Q: What is the target, and where does the binder sit?

A: It is a DUF3806 domain-containing protein from an unclassified Hyphomicrobium, possibly just one domain of it. An 88-residue minibinder lies across target helices and a neighbouring strand. All structures and binding outcomes here are computed, with nothing measured in a lab.

Q: Here is the target sequence: MTEDDPRLALIRGNAALVVDELGPISGLDPFDYGPEAVAWVDGYIERQRLRMDDPEAVSSLVSVLGSYLGEAVIKAAGGAWDVHARDEIGIRFENGDWCFPFSKVAKQFACGTADSGESILSFYNVSIGYIAGGAAADAAAGRSSGDV

And the starting binder: MSKDLEEFIRENARDYFRDFLDDFIPGPDSLKRFYLFAFLEFLRSIIREFGLEGYSVIYRPETQLFELSNPDETYTFSVDEFLELLAR

In silico complex, binder last:
């Protein structure tokens, strides 16, 4: 995926919409791409998925929130947006592994967290843990000290 | 918390891992590490979802066991058990 691809501009604009439009109502200061904001968006999806009946509105929100989630993952774990097989847009990490934030957001809207475990916060945490690697990942996995 | 919590975790871990596989493509050199963090996050998500105050999760590389514990009790989970569920 090249820097001139119009889909990148759309993705970055969509992520900015989350920060600019949802940030002020979140109570977080700042609302950024960190774990507190990702956790807030996780809860936001849970609240909206039970209210929204319009498939087109849900699809638009999935696009916007998936763009935000992917930007949050890139900022924390590295990688870049790219196109996988069957034209699926995902994040390609530096080690060649992939993740698919749009798919995860869509599944959380469809299934929720309580019964299925679908959670963008979990997606974010797993990405950081296993990709960002090293001493930070070992600390997140829990050393024998027991502090968490 | 009782054997019912432990049984719930064992019965649901396979579907949780399957869901993570659908959203990630880990390479062969990172696959074990991916499963480690996926299971760690699954246990932590259980703490969050069920409001299990005082519980924490650690992984002990020397025994290859996860420990879900509070000051009064500890439950252990084998990595090998869950890796076998995912190997097909």
């Amino acid at each position: 995926m090249t820097e001139d691809d119009p889909r990148l501009a759309l993705i970055r604009g969509n992520a900015a919409l989350v920060v600019d439009e949802l940030g002020p109502i979140s109570g977080l200061d700042p609302f950024d791409y960190g774990p507190e904001a990702v956790a807030w968006v996780d809860g936001y999806i849970e609240r909206q998925r039970l209210r929204m009946d319009d498939p087109e509105a849900v699809s638009s929100l999935v696009s916007v929130l998936g763009s935000y989630l992917g930007e949050a993952v890139i900022k924390a774990a590295g990688g870049a947006w790219d196109v996988h097989a069957r034209d699926e847009i995902g994040i390609r990490f530096e080690n060649g592994d992939w993740c698919f934030p749009f798919s995860k957001v869509a599944k959380q809207f469809a299934c929720g967290t309580a019964d299925s475990g679908e959670s963008i916060l979990s997606f974010y945490n797993v990405s950081i843990g296993y990709i960002a690697g090293g001493a930070a990942a070992d600390a997140a996995a829990g050393r024998s000290s027991g502090d968490v | 918390m009782s054997k019912d919590l432990e049984e719930f975790i064992r019965e649901n871990a396979r579907d949780y891992f399957r869901d993570f596989l659908d959203d990630f493509i880990p390479g062969p050199d990172s696959l074990k590490r991916f499963y480690l963090f996926a299971f760690l996050e699954f246990l932590r998500s259980i703490i969050r979802e069920f409001g299990l105050e005082g519980y924490s999760v650690i992984y002990r590389p020397e025994t290859q066991l996860f420990e879900l514990s509070n000051p009064d009790e500890t439950y252990t989970f084998s990595v090998d058990e869950f890796l076998e569920l995912l190997a097909r």

What does the site offer?

A: The target presents a strand edge around Trp98, a positive patch at Lys104 and Lys107, and a helix bearing polar Ser122 and Asn125 beside hydrophobic Phe123, Val126 and Tyr130. Every edit is to the binder, and each mutant is built on and compared with the working design, the best so far.

Q: What's the predicted effect of proline 26 to lysine with alanine 38 to isoleucine?

A: Negative, and strongly so. Binder loop residue Pro26 grazes target Asp97 and Tyr130, while Ala38, in the second helix, grazes target Val126. Larger side chains may crowd these spots, but the mutant has no reliable pose to show it.

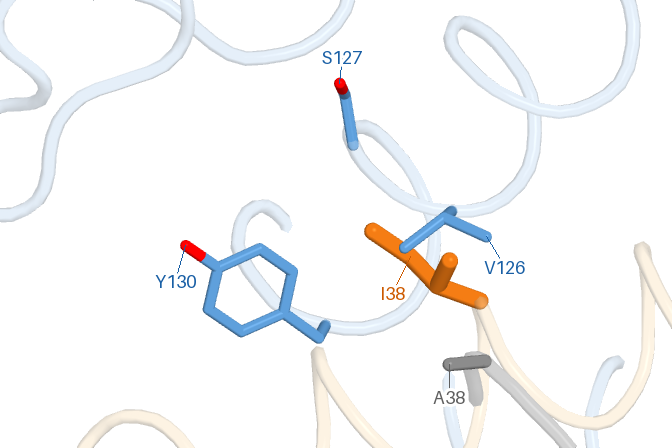
Alanine 38 to isoleucine, overlaid on the earlier pose near target Val126 and Tyr130, with the old side chain gray, the new one orange and target residues blue. These views use one predicted model apiece and draw its polar contacts as dashes; the text follows the consensus of the predictions, so the two can differ.

Q: Assume aspartate 22 to lysine and aspartate 23 to serine. Is binding predicted to drop?

A: Yes, sharply, with no dependable pose. In the binder's first helix, Asp23 forms salt bridges with target Lys104 and Lys107 and hydrogen bonds with Ser103 and the Phe100 backbone. Removing its charge while adding a lysine beside that positive patch may cause repulsion.

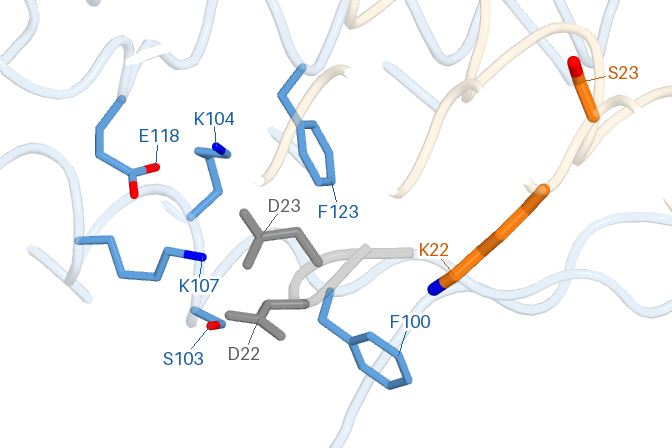
Aspartate 22 to lysine and aspartate 23 to serine, overlaid on the earlier pose near target Lys104 and Lys107.

Q: Could phenylalanine 34 to leucine with tyrosine 59 to phenylalanine cost the binder some of its modelled grip?

A: No, the predicted grip stays about the same. Leu34, in the second helix, keeps target Tyr130 but loses Val126, while strand residue Phe59 picks up target Ala140. The starting design stays.

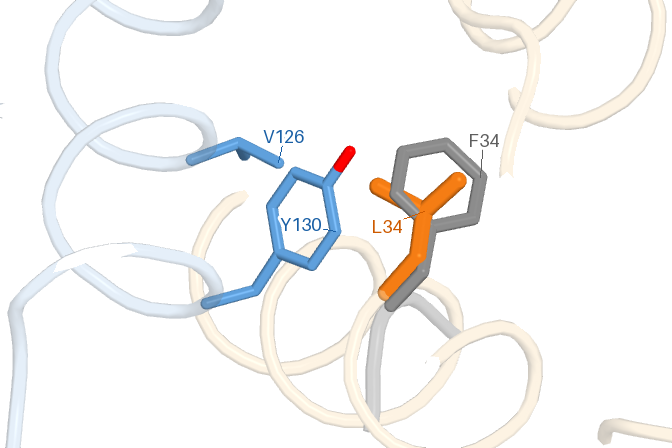
Phenylalanine 34 to leucine, with target Val126 and Tyr130.

Q: What's the verdict on phenylalanine 20 to methionine with proline 26 to valine?

A: Favourable: predicted binding improves. Met20, in the first helix, keeps target Ser122 and Val126 and adds Phe123, perhaps because a flexible chain fits better than a ring. Val26 rests against target Tyr130, which proline only brushes. Either could be responsible, and both enter the working design.

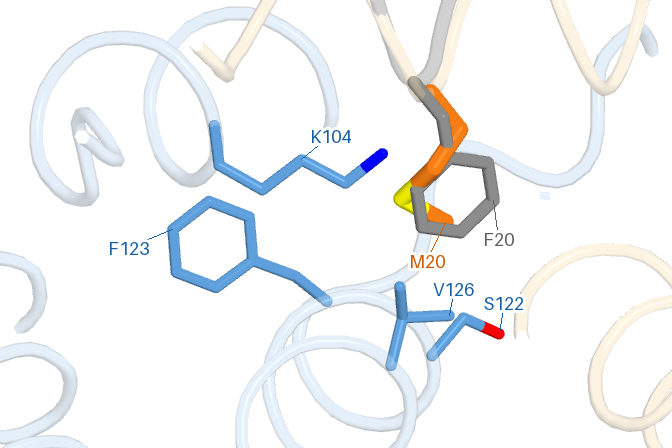
Phenylalanine 20 to methionine, with target Ser122, Phe123 and Val126.

Q: Do aspartate 19 to asparagine, isoleucine 25 to glutamate and leucine 85 to isoleucine bring a gain in computed affinity?

A: Yes, predicted affinity improves. Loop residue Glu25 keeps the backbone pairing with target Trp98 and trades Phe100 packing for a hydrogen bond to His84. Asn19 loses a backbone bond to target Lys107 but may relieve repulsion from Glu118. Position 85 has no steady target contact. All three carry forward, sharing the credit.

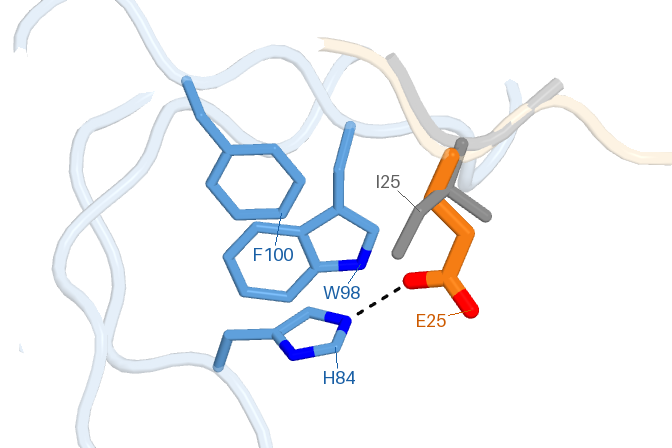
Isoleucine 25 to glutamate, with target His84, Trp98 and Phe100.

Q: Compare serine 30 to aspartate, arginine 33 to lysine and serine 45 to tyrosine with the working design. Which is predicted to bind more tightly?

A: The working design is. All three edits sit in the second helix. Ser30 hydrogen-bonds to target Asn95 and Asp97, whereas Asp30 loses the Asp97 bond and brings like charges together. That may outweigh Tyr45's new bonds to the target backbone at Thr113 and Ala114. Lys33 preserves arginine's contacts with target Tyr130.

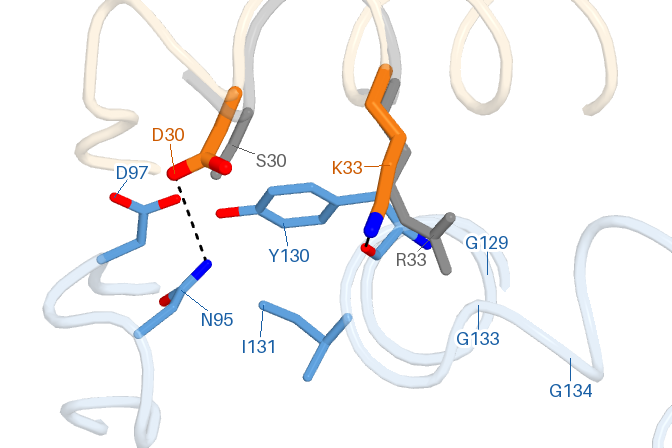
Serine 30 to aspartate and arginine 33 to lysine, with target Asn95, Asp97 and Tyr130.

Q: What's the predicted effect of aspartate 23 to tryptophan, phenylalanine 37 to threonine and glutamate 41 to glutamine?

A: Strongly negative, and no convincing pose emerges. Tryptophan may be too bulky beside the target lysines. In the second helix, threonine removes a ring lying on target Gly129 and Tyr130, and glutamine alters the hydrogen-bond partner of target Ser122 and Asn125. Any could contribute.

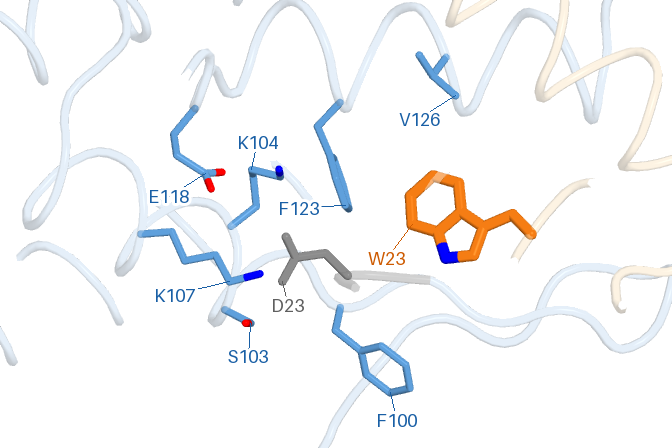
Aspartate 23 to tryptophan, overlaid on the earlier pose near target Phe100, Lys104 and Lys107.

Q: Assume phenylalanine 24 to proline, glutamate 49 to threonine and isoleucine 58 to leucine. Is binding predicted to fall?

A: Yes, steeply, leaving the pose uncertain. Binder loop residue Phe24 nestles among target Cys99, Phe123, Ser127 and Tyr130. Proline would remove that ring and constrain the backbone. It is the likeliest cause, since the other positions hardly meet the target.

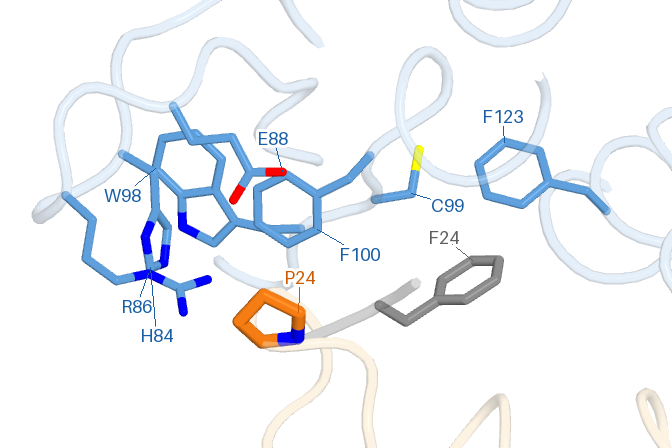
Phenylalanine 24 to proline, overlaid on the earlier pose near target Trp98, Cys99 and Phe123.

Q: Could aspartate 4 to glutamate with alanine 38 to valine loosen the predicted grip?

A: No, the modelled grip is about as before. Val38 settles against target Val126, but binder Val26 loses target Tyr130, possibly an even trade. Position 4 has no steady contact. Neither edit is kept.

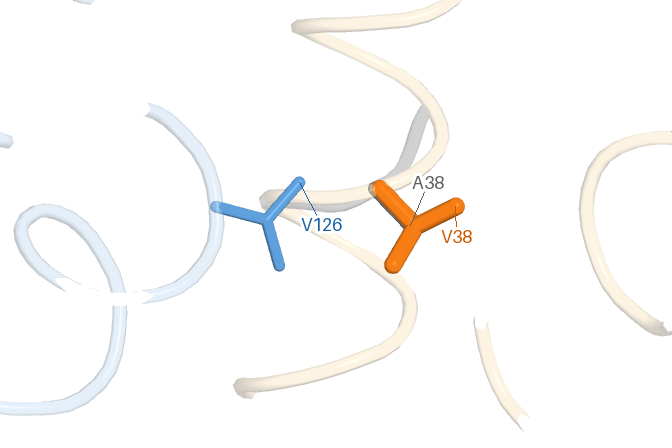
Alanine 38 to valine, with target Val126.

Q: What's the verdict on phenylalanine 34 to methionine, alanine 38 to glutamine and tyrosine 59 to leucine?

A: Unfavourable, with weaker predicted binding. Met34 retains target Val126 and Tyr130, Gln38 reaches Val126, and Leu59 makes no lasting contact. However, binder Met20 and Val26 lose Val126 and Tyr130 respectively. Polar glutamine may disturb this hydrophobic cluster.

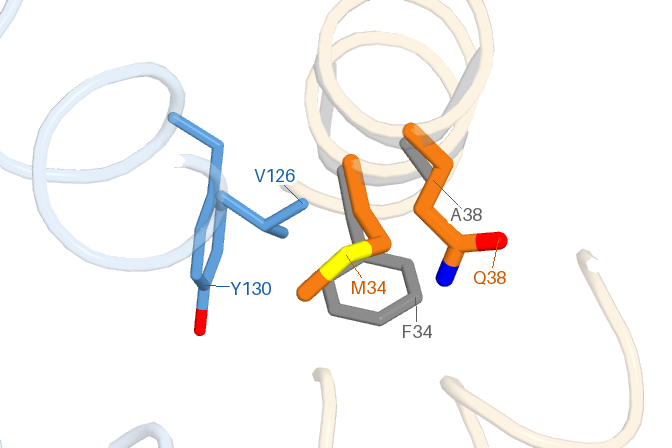
Phenylalanine 34 to methionine and alanine 38 to glutamine, with target Val126 and Tyr130.

Q: Is glutamate 41 to serine with arginine 44 to tyrosine expected to gain affinity?

A: No, predicted affinity falls. Ser41 still hydrogen-bonds to target Ser122 but seems too short for Asn125 and Val126. Nearby Tyr44 adds a bond to the target's Gly142 backbone, apparently without compensating.

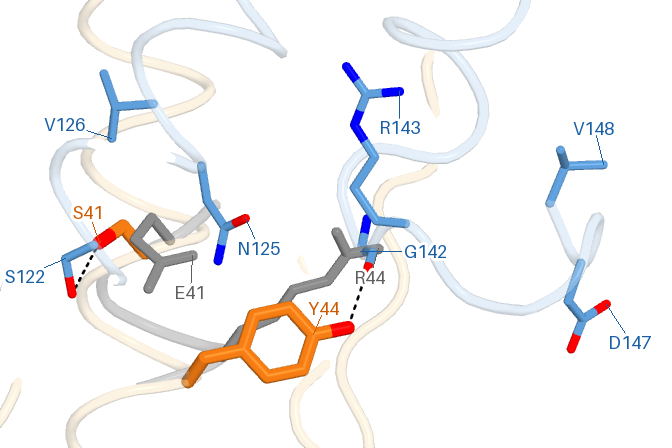
Glutamate 41 to serine and arginine 44 to tyrosine, with target Ser122, Asn125 and Gly142.

Q: Which is expected to bind more tightly, the working design or a mutant with glutamate 25 to tryptophan, glutamate 41 to threonine and tyrosine 59 to leucine?

A: The working design, by a wide predicted margin. Trp25 keeps the backbone pairing with target Trp98 but loses His84. Thr41 touches target Ser122 and Val126 without glutamate's hydrogen bonds, and Leu59 makes no steady contact. Losing polar anchors at separate spots plausibly explains the drop.

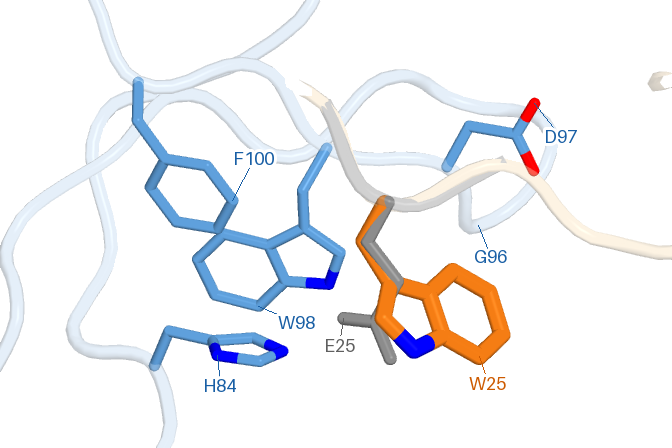
Glutamate 25 to tryptophan, with target His84 and Trp98.

Q: What's the predicted effect of lysine 3 to glutamate with tyrosine 16 to phenylalanine?

A: Neutral. Both lie in the first helix, where position 3 has no steady target contact and either ring at 16 only skims target Gly117 and Ser122. The working design stands.

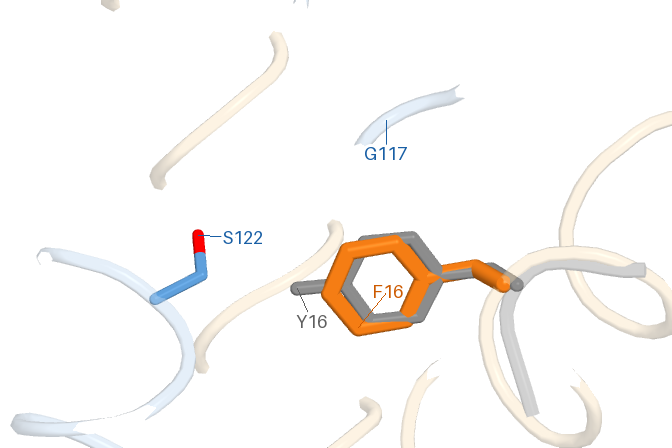
Tyrosine 16 to phenylalanine, with target Gly117 and Ser122.

Q: Assume aspartate 22 to glutamate, phenylalanine 34 to alanine and tyrosine 59 to glutamate. Is binding predicted to drop?

A: Yes, it is. Glu22 gains a salt bridge to target Lys107 but approaches negative Glu118, and Glu59 has no stable contact. Ala34 loses target Val126, while binder Met20 comes away from Ser122, Phe123 and Val126. A side chain this small may leave the hydrophobic cluster unsupported.

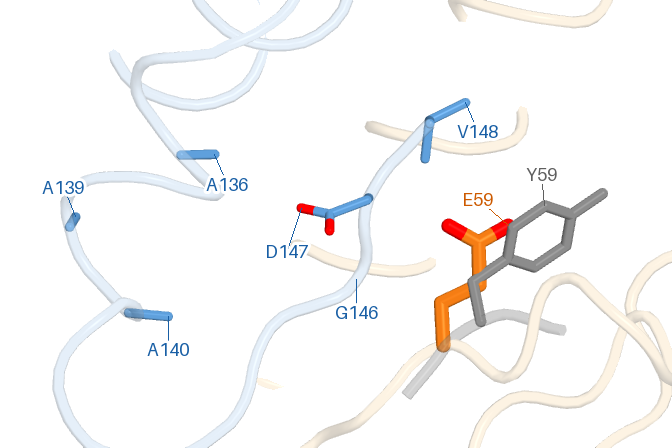
Tyrosine 59 to glutamate, with target Ala136, Ala139 and Ala140.

Q: Could aspartate 23 to histidine with isoleucine 58 to phenylalanine cost some of the computed grip?

A: No, the predicted grip holds about level. His23 gives up the salt bridges but keeps the bonds to target Phe100 and Ser103, and escapes the like charge of Glu118. Strand residue Phe58 meets target Gly142. A negative charge at 23 seems dispensable here, though neither edit is adopted.

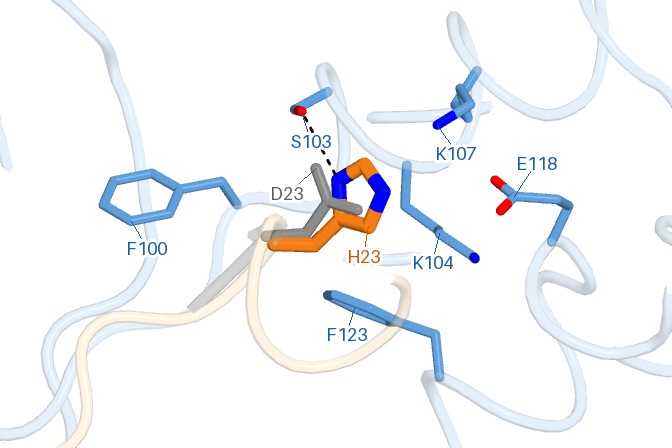
Aspartate 23 to histidine, with target Phe100, Ser103, Lys104 and Lys107.

Q: What's the verdict on aspartate 23 to tryptophan, isoleucine 58 to leucine and proline 61 to methionine?

A: Very unfavourable: predicted binding is far weaker, with no trustworthy pose. Binder positions 58 and 61 have no steady target contact, so suspicion again falls on tryptophan's bulk, although effects on the binder's fold remain possible.

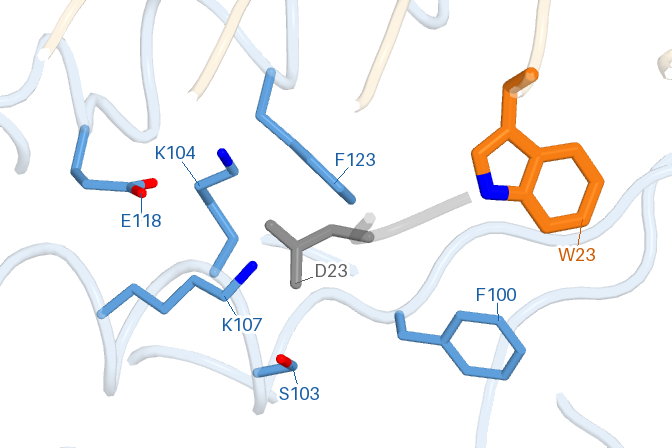
Aspartate 23 to tryptophan, overlaid on the earlier pose near target Ser103, Lys104 and Lys107.

Q: Do aspartate 23 to valine, valine 26 to phenylalanine and alanine 38 to valine raise the modelled affinity?

A: No, predicted affinity falls greatly, and the pose is unresolved. Val38 is tolerated in an earlier mutant, which points toward the others. Val23 offers no polar group to the target lysines, and Phe26 may crowd target Tyr130.

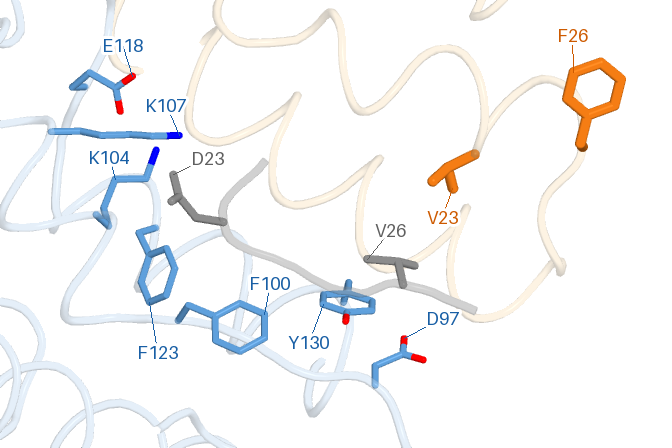
Aspartate 23 to valine and valine 26 to phenylalanine, overlaid on the earlier pose near target Lys104, Lys107 and Tyr130.

Q: Compare aspartate 23 to threonine plus phenylalanine 37 to tyrosine with the working design. Which is predicted to bind more tightly?

A: Neither; they look equivalent in the predictions. Thr23 keeps the backbone bond to target Phe100 but loses the salt bridges and the Ser103 bond. Tyr37 preserves the ring's packing and adds a bond to the target's Gly134 backbone, which may compensate. Neither is kept.

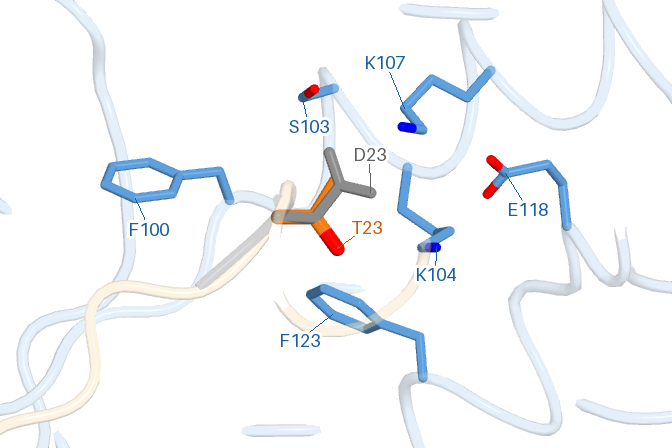
Aspartate 23 to threonine, with target Phe100, Ser103, Lys104 and Lys107.

Q: What's the predicted effect of glutamate 41 to arginine with glutamate 49 to glutamine?

A: Strongly negative. Arg41 lies against target Asn125 and Val126 but loses glutamate's hydrogen bonds, while position 49 stays peripheral. The pose shifts, separating binder Met20 from target Phe123 and breaking binder Asp23's bond to Ser103. Arginine's length and reversed charge probably suit this spot poorly.

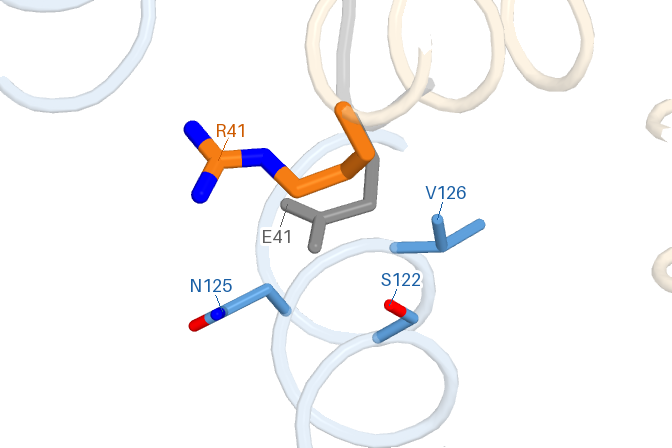
Glutamate 41 to arginine, with target Ser122, Asn125 and Val126.

Q: Which design is best overall?

A: The one combining Asn19, Met20, Glu25, Val26 and Ile85, which has a confidently modelled interface and better predicted binding than the start.

Its sequence is: MSKDLEEFIRENARDYFRNMLDDFEVGPDSLKRFYLFAFLEFLRSIIREFGLEGYSVIYRPETQLFELSNPDETYTFSVDEFLEILAR

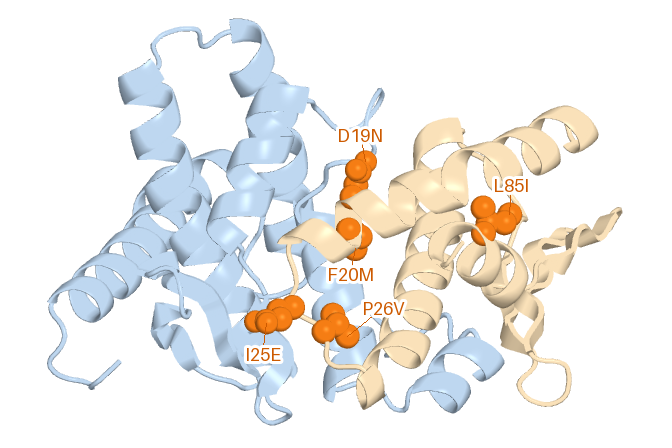
The final complex, with the target pale blue, the binder pale orange and side chains that differ from the start as orange spheres.

Q: What does this target want from a binder?

A: The predictions favour a hydrophobic centre over target Phe123, Val126 and Tyr130: binder Met20, Phe24, Val26, a sizeable hydrophobic residue at 34, an aromatic ring at 37 and a small residue at 38.

Around it they favour polar anchors. Binder Glu25 meets target His84, Ser30 meets Asn95 and Asp97, Arg33 meets the Tyr130 backbone, and Glu41 meets Ser122 and Asn125. Binder positions 23 and 25 pair through their backbones with target Phe100 and Trp98. Aspartate suits 23, with histidine and threonine tolerated.

Because the edits come in groups, the cautions are inferences. The predictions argue against tryptophan at 23 or 25, valine at 23, serine at 23 together with lysine at 22, proline at 24, large residues at 26, an acid at 30, alanine at 34 and replacing Glu41.